The target is an NH2-acetyltransferase from the Terrabacteria group.

Target sequence: MTQDAQVINNEAKNRYEIRLNGQVVGRADYQLEGDTLIFTHTEVEEGHEGQGLGSELVGVALDDARTQGLQVVPACPFVAAFIREHPEYADLVPQEGEGGF

Starting nanobody, numbered sequentially along the chain: EVQVVESGGGLVQPGGSLRLSCAASGFSSSSVILAIGWYRQAPGNQHERVAIIRILGGTDYPDSVKGRFTISRDNAKNTGYLQMNSLKSEDTAVYYCATRLFLGTGTTYDYWGQGTQVTVSS

Here is the predicted structure of the unmutated complex.
């Protein structure tokens, strides 16, 4: 039986988790500031790399952010790269600032 | 207090190169630099953006510098760089760095440096 991956938002630890058979095998850490999720670190645990788990984790997290009306700041390289490869999420990133830049 | 400080300006001959640095500091660990931009202003002119690099890696340049200037950033050092090659007399200006920060309060603000002089002259 192929293992089903499940992505959950662990709000107590401020991270999305991807789990196989109830075991956390990857995480996307965030800070929630107002209406914005700042993704600071993404990791897939040793022995589980290369299976698309990181992409599934981040894809579900960004879909969840959109459903909740949140913006996303991709402060970690993995989430930034994911959004570059999936530009449908680019509108979640704040585009404007005060101060004429 | 957030500070943005440029360095690396100076006098250079036509055809020469300079590398400008832009160091940002004085913000909390929950703040994130969303973009770094370089602007220039020569006497009597409006300021002009000459490069921007965004958190997703996208860059943009006006035709006047495309192919000659390269912006980059080092997120670990909160520092941006502008490599300027094949400099011309018309590149003479004060160069300003600007940074767009997402602050820990949920607000996005732009911060500007004081400028560094670049002079291209024989």
């Amino acid at each position: 039986m192929t293992q089903d991956a499940q992505v959950i938002n662990n709000e107590a630890k401020n991270r999305y988790e991807i789990r196989l058979n109830g075991q956390v095998v990857g995480r996307a850490d965030y800070q929630l500031e107002g209406d914005t999720l700042i993704f600071t670190h993404t990791e897939v645990e040793e022995g589980h790399e290369g299976q698309g788990l990181g992409s599934e984790l981040v894809g579900v997290a960004l879909d969840d952010a959109r459903t909740q009306g949140l913006q996303v700041v991709p402060a970690c390289p993995f989430v930034a790269a994911f959004i570059r490869e999936h530009p449908e999420y680019a509108d979640l990133v704040p585009q404007e600032g005060e101060g004429g830049f | 207090e957030v500070q943005v400080v440029e360095s690396g300006g100076g006098l250079v001959q036509p055809g020469g190169s300079l590398r400008l640095s832009c160091a940002a500091s004085g913000f909390s660990s929950s703040s994130v630099i969303l973009a770094i931009g370089w602007y220039r202003q020569a006497p009597g002119n409006q300021h002009e953006r000459v490069a921007i690099i965004r958190i997703l890696g996208g860059t943009d340049y006006p035709d006047s510098v495309k192919g000659r200037f390269t912006i980059s950033r080092d997120n670990a050092k909160n520092t941006g760089y502008l490599q300027m090659n094949s400099l011309k007399s018309e590149d003479t200006a004060v160069y300003y760095c600007a940074t767009r920060l997402f602050l820990g309060t949920g607000t996005t603000y732009d911060y500007w440096g004081q400028g560094t002089q670049v002079t291209v002259s024989s």

All structures and binding outcomes here are computed, not measured.

## Candidate 1: positions 52 and 98

Mutating the binder's isoleucine 52 to tyrosine and alanine 98 to phenylalanine gives a far poorer predicted binder than the starting design, which serves as the template. In the template, Ile52 in CDR2 and Ala98 in CDR3 both lie against target Phe101. Aromatic rings may crowd the space it occupies, but the candidate has no reliable pose in which to check this.

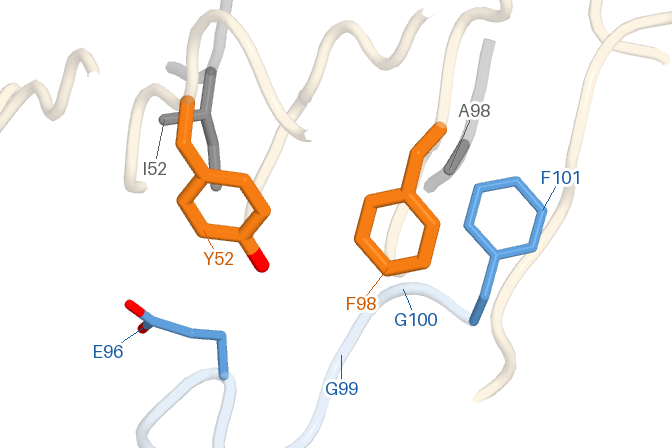
Isoleucine 52 to tyrosine and alanine 98 to phenylalanine, with old side chains gray, new ones orange, and target residues, including Gly100 and Phe101, blue. The close-ups each come from a single predicted structure, whose polar contacts are dashed; some don't hold up in repeat predictions, and the text doesn't count them.

## Candidate 2: positions 52 and 108

With isoleucine 52 to leucine and threonine 108 to asparagine, the design ranks worse. Ile52 meets target Phe101 in the template, while Thr108 rests on target Gly97 and pairs its backbone with that of Glu98. Both mutations remove branching near the backbone, which could alter the local fit, though the new contacts are too uncertain to tell.

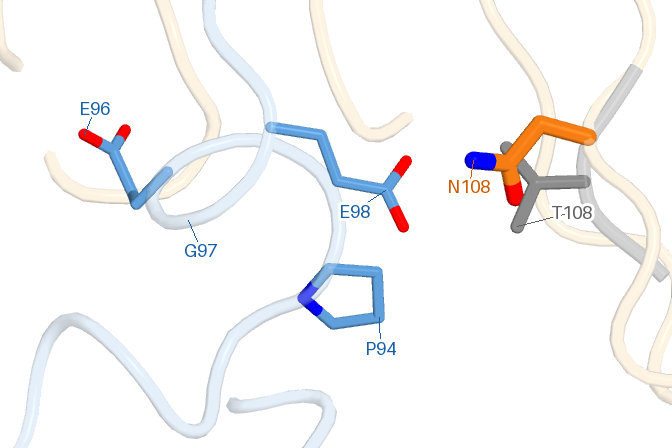
Threonine 108 to asparagine, beside target Glu96, Gly97 and Glu98.

## Candidate 3: positions 54, 58 and 105

Arginine 54 to aspartate, glycine 58 to isoleucine and threonine 105 to glycine together are computed to be strongly favorable, and this becomes the template. None of the old residues holds a steady target contact, nor does Asp54 or Ile58. Gly105, however, gains a backbone hydrogen bond to target Glu33, perhaps because glycine permits a turn that threonine resists. Elsewhere, binder Leu34 leaves target Pro94 and binder Tyr39 leaves target Phe101. The new bond is a plausible source of the gain, but no mutation is tested alone.

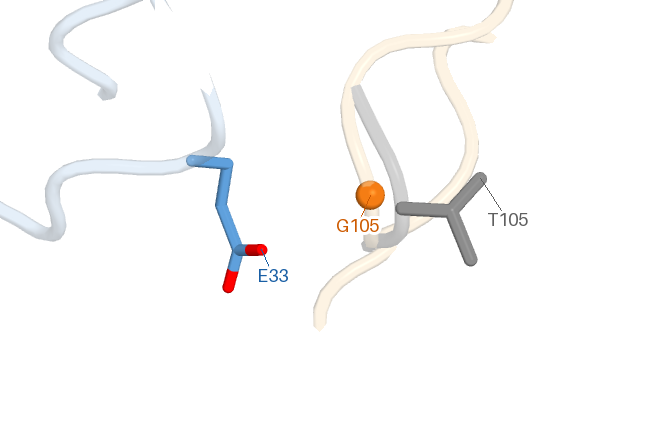
Threonine 105 to glycine, with target Glu33.

## Candidate 4: positions 55, 102 and 105

Isoleucine 55 to leucine, phenylalanine 102 to leucine and glycine 105 to threonine make the design much less likely to bind, by the model. In the template, Ile55 sits on target Pro74, and Phe102 covers target Glu33, Thr36, Ile38 and Val73. Leucine may cover this strand surface less well than a flat ring, and threonine probably forfeits the Glu33 bond. No dependable pose emerges to confirm either idea.

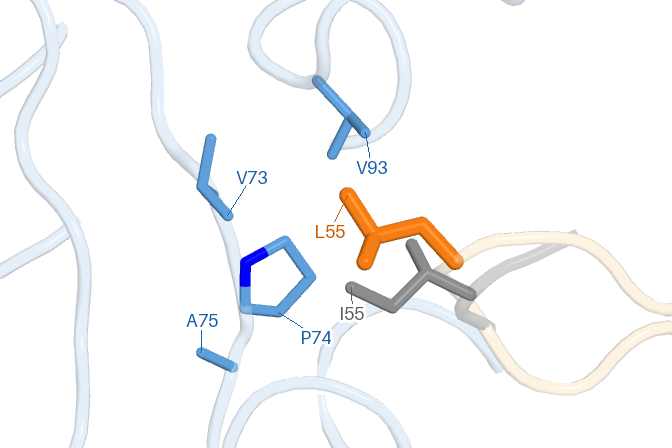
Isoleucine 55 to leucine, near target Val73, Pro74 and Ala75.

## Candidate 5: positions 35, 58 and 104

The combination of alanine 35 to valine, isoleucine 58 to leucine and glycine 104 to aspartate underperforms in silico. Val35 presses on target Phe101, which alanine only grazes, and Leu58 reaches target Arg84. Position 104 still just brushes target Glu33, now with a like charge. Meanwhile, binder Thr108 and Asp110 lose their backbone hydrogen bonds with target Glu98, so the added packing may come at the cost of disturbing CDR3.

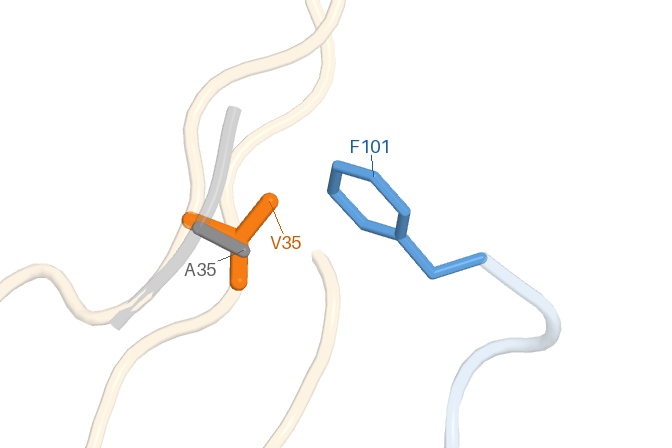
Alanine 35 to valine, with target Phe101.

## Candidate 6: positions 55, 100 and 108

This candidate carries isoleucine 55 to tryptophan, arginine 100 to leucine and threonine 108 to asparagine, and it ranks far worse. The template's Arg100 lies along the target's C-terminal tail, hydrogen bonding to the backbone of Gln95 and Phe101. A leucine side chain cannot make those bonds, and tryptophan may be too bulky beside target Pro74. The model cannot place the candidate with confidence, so the cause remains open.

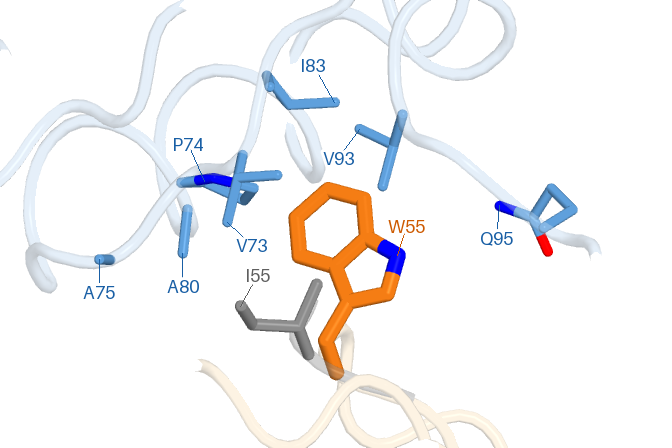
Isoleucine 55 to tryptophan, among target Pro74, Ala80, Ile83 and Val93.

## Candidate 7: positions 32, 100 and 108

Changing valine 32 to glycine, arginine 100 to glycine and threonine 108 to serine is computed to be highly unfavorable. Val32 normally contacts target Val73 and Ala75, while Arg100 and Thr108 meet target Glu96 and Gly97. Each mutation strips side-chain atoms from the interface, and the glycines may also loosen their loops. No trustworthy pose results.

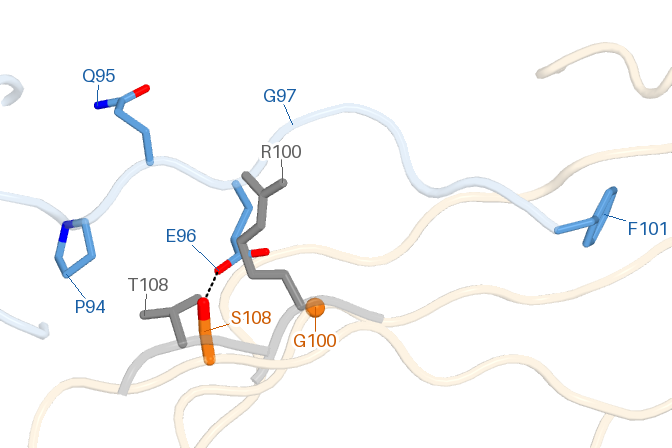
Arginine 100 to glycine and threonine 108 to serine, with target Gln95, Glu96, Gly97 and Phe101.

## Candidate 8: positions 32, 98 and 108

Valine 32 to histidine, alanine 98 to isoleucine and threonine 108 to arginine yield a poorer predicted binder. His32 adds target Ile38 to valine's contacts, and Ile98 stays against target Phe101. Arg108 trades target Gly97 for Pro94 and keeps the backbone bond with Glu98. However, binder Trp112 loses its hydrogen bond to the backbone of target Gly99, which suggests that the added bulk shifts the tail.

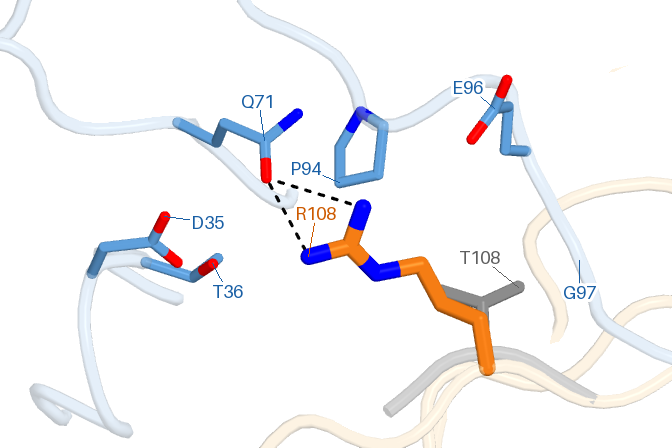
Threonine 108 to arginine, near target Pro94, Glu96 and Gly97.

## Candidate 9: positions 35, 56 and 100

Carrying alanine 35 to tyrosine, leucine 56 to tryptophan and arginine 100 to leucine, the design underperforms badly in silico. The template's Leu56 nestles against Ala80 and Ile83 of a target helix and makes a backbone hydrogen bond to Arg84. Tryptophan may not fit there, Tyr35 may crowd target Phe101, and Leu100 lacks arginine's side-chain donors. Without a settled pose, these remain possibilities.

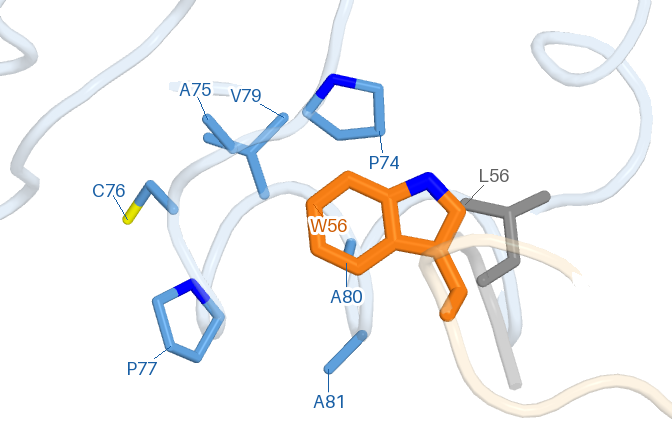
Leucine 56 to tryptophan, laid onto the template's pose near target Pro74, Pro77 and Ala80.

## Candidate 10: positions 54, 58 and 105

After aspartate 54 to arginine, isoleucine 58 to glycine and glycine 105 to serine, the design ranks far worse. Arg54 only skims target Gln95, and position 58 still has no stable contact. Ser105 loses the bond to target Glu33, and binder Phe102 also leaves that residue, although binder Tyr39 regains target Phe101. This is the starting sequence with serine at 105, so simply trimming threonine to serine does not reproduce the gain of candidate 3.

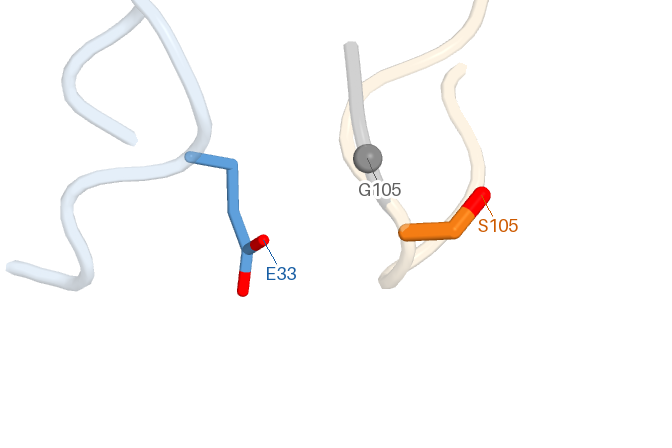
Glycine 105 to serine, with target Glu33.

## Candidate 11: positions 55 and 110

Pairing isoleucine 55 to serine with aspartate 110 to phenylalanine makes binding far less likely, by the model. In the template, Asp110 lies against target Gly97, Glu98, Gly99 and Phe101, hydrogen bonding to the tail's backbone. A large nonpolar ring probably suits that polar setting poorly, and serine offers target Pro74 little hydrophobic surface. The candidate's own contacts cannot be assigned reliably.

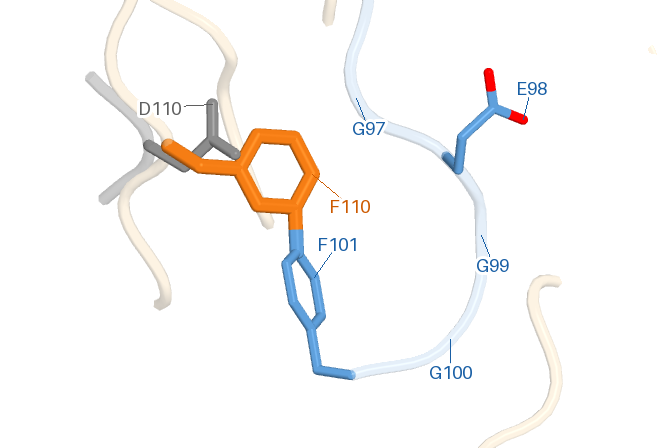
Aspartate 110 to phenylalanine, beside target Gly97 through Phe101.

## Candidate 12: positions 30, 58 and 108

Serine 30 to asparagine, isoleucine 58 to glycine and threonine 108 to isoleucine leave the ranking about the same, and the template is kept. Asn30, like serine, brushes target Gln31, Glu33 and Ile38. Ile108 adds contact with target Pro94, while binder Arg100 slips off target Gly97. Neither residue at 58 engages the target steadily, so Ile58 may matter little, unless the other mutations offset its loss.

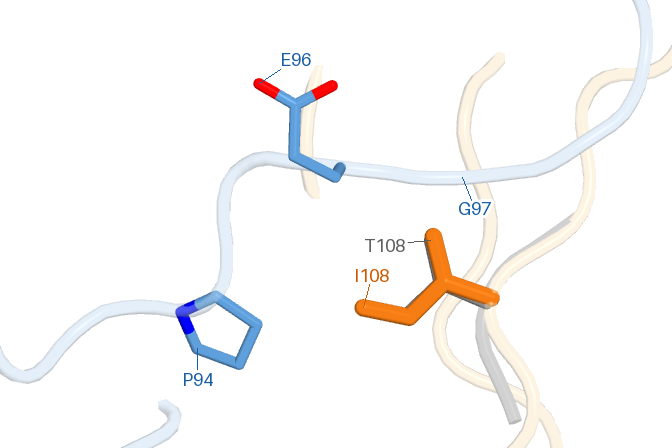
Threonine 108 to isoleucine, with target Pro94, Glu96 and Gly97.

## Candidate 13: positions 56, 58 and 105

Leucine 56 to asparagine, isoleucine 58 to threonine and glycine 105 to proline produce a much poorer predicted binder. Its pose is uncertain, but the template suggests reasons. Asparagine puts a polar amide where leucine meets the nonpolar target residues Ala80 and Ile83. Proline restricts the backbone and has no amide hydrogen to donate to target Glu33.

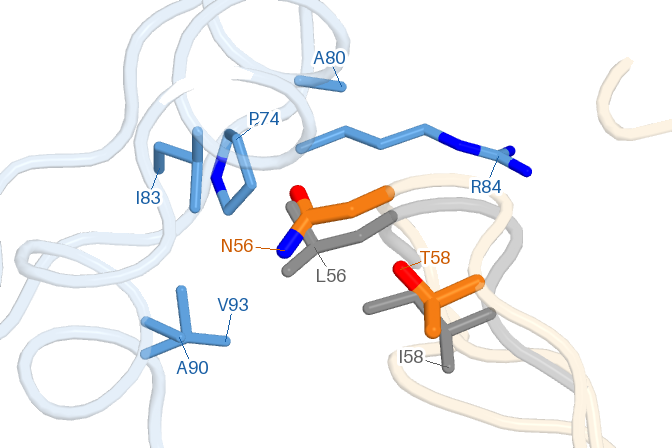
Leucine 56 to asparagine and isoleucine 58 to threonine, near target Ala80, Ile83 and Arg84.

## Candidate 14: positions 30, 108 and 109

With serine 30 to asparagine, threonine 108 to isoleucine and tyrosine 109 to glutamate, the candidate outperforms the template in silico and replaces it. Asn30 keeps serine's light contacts. Ile108 reaches target Pro94 but loses the backbone bond with Glu98, and Glu109 only grazes Glu98, against which tyrosine rests. These contacts do not readily explain the gain. Candidate 12 shares the mutations at 30 and 108 but differs at both 58 and 109, so Glu109 cannot take sole credit.

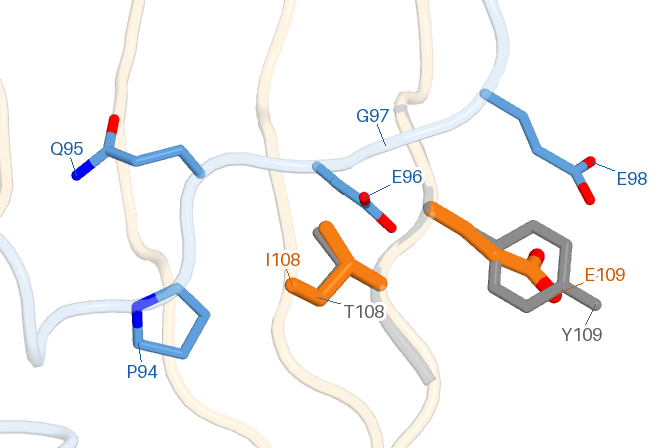
Threonine 108 to isoleucine and tyrosine 109 to glutamate, along target Pro94 through Glu98.

## Candidate 15: positions 37, 55 and 109

The set of glycine 37 to glutamate, isoleucine 55 to threonine and glutamate 109 to lysine is computed to be very unfavorable. Thr55 still meets target Pro74, but positions 37 and 109 lose their faint contacts with target Phe101 and Glu98, respectively. Binder Ala35, Ile52 and Arg100 all stop packing against Phe101. A charged side chain at 37 may push that ring out of its largely nonpolar pocket.

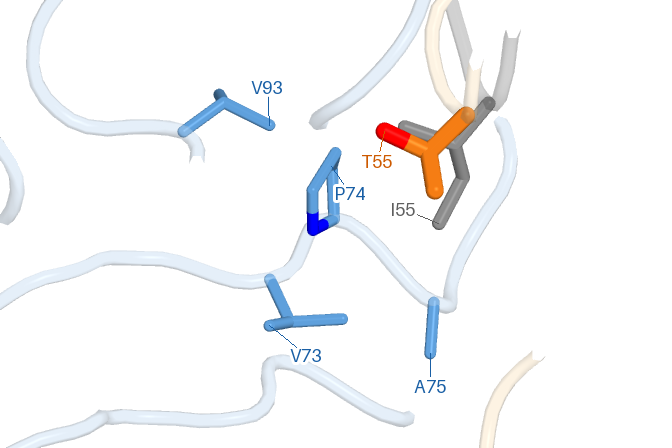
Isoleucine 55 to threonine, near target Val73, Pro74 and Ala75.

## Candidate 16: positions 101 and 104

Mutating the binder's leucine 101 to tryptophan and glycine 104 to proline gives a design that ranks better and becomes the template. Binder position 101 has no lasting target contact before or after, and Pro104, like glycine, only brushes target Glu33. The contacts leave the gain unexplained, although proline might stiffen CDR3 in a useful shape.

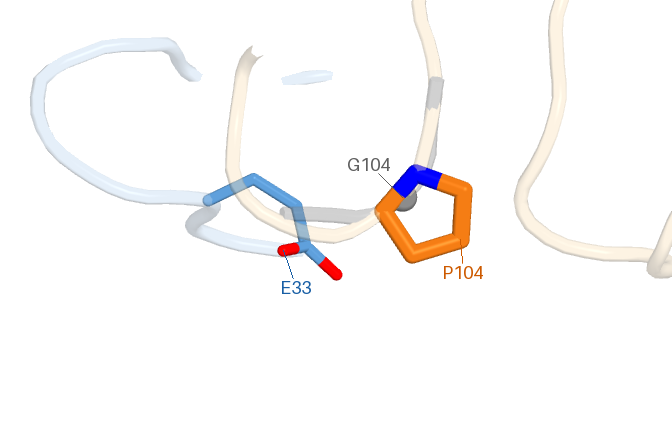
Glycine 104 to proline, with target Glu33.

## What the predictions favor

Candidate 16 is the best design overall and a far better predicted binder than the start, with a confidently modelled interface. It carries Asp54, Ile58 and Gly105 from candidate 3, Asn30, Ile108 and Glu109 from candidate 14, and its own Trp101 and Pro104.

Final sequence: EVQVVESGGGLVQPGGSLRLSCAASGFSSNSVILAIGWYRQAPGNQHERVAIIDILGITDYPDSVKGRFTISRDNAKNTGYLQMNSLKSEDTAVYYCATRWFLPGGTIEDYWGQGTQVTVSS

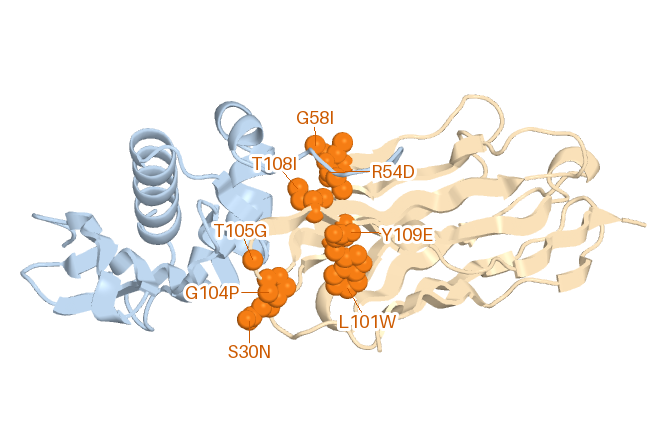
The final complex, with the target pale blue, the binder pale orange, and side chains that differ from the start as orange spheres.

The predictions favor a pocket for target Phe101, formed by binder Ala35, Ile52, Ala98, Arg100 and Asp110. The best designs keep small residues at 35, 37 and 98, isoleucine at 52, and the charged side chains at 100 and 110. The early hydrogen bonds to the target's tail are not among the final design's steady contacts, so enclosing the ring may matter more.

They also favor hydrophobic cover nearby: binder Val32 and Leu34 on target Val73, Ile55 on target Pro74, Leu56 on the target's helix, and the aromatic Phe102 across its strands. Glycine is the only residue tried at 105 that is modelled bonding to target Glu33. Position 108 accommodates threonine or isoleucine against target Glu96 and Gly97.

By the model, the changes to avoid are added bulk or charge in the Phe101 pocket, oversized or polar residues at 55 and 56, and replacement of Arg100, Phe102, Gly105 or Asp110. Each of these preferences is inferred from mutations made in groups. The predicted gains come from candidates that preserve the core side chains and vary the loop positions around them.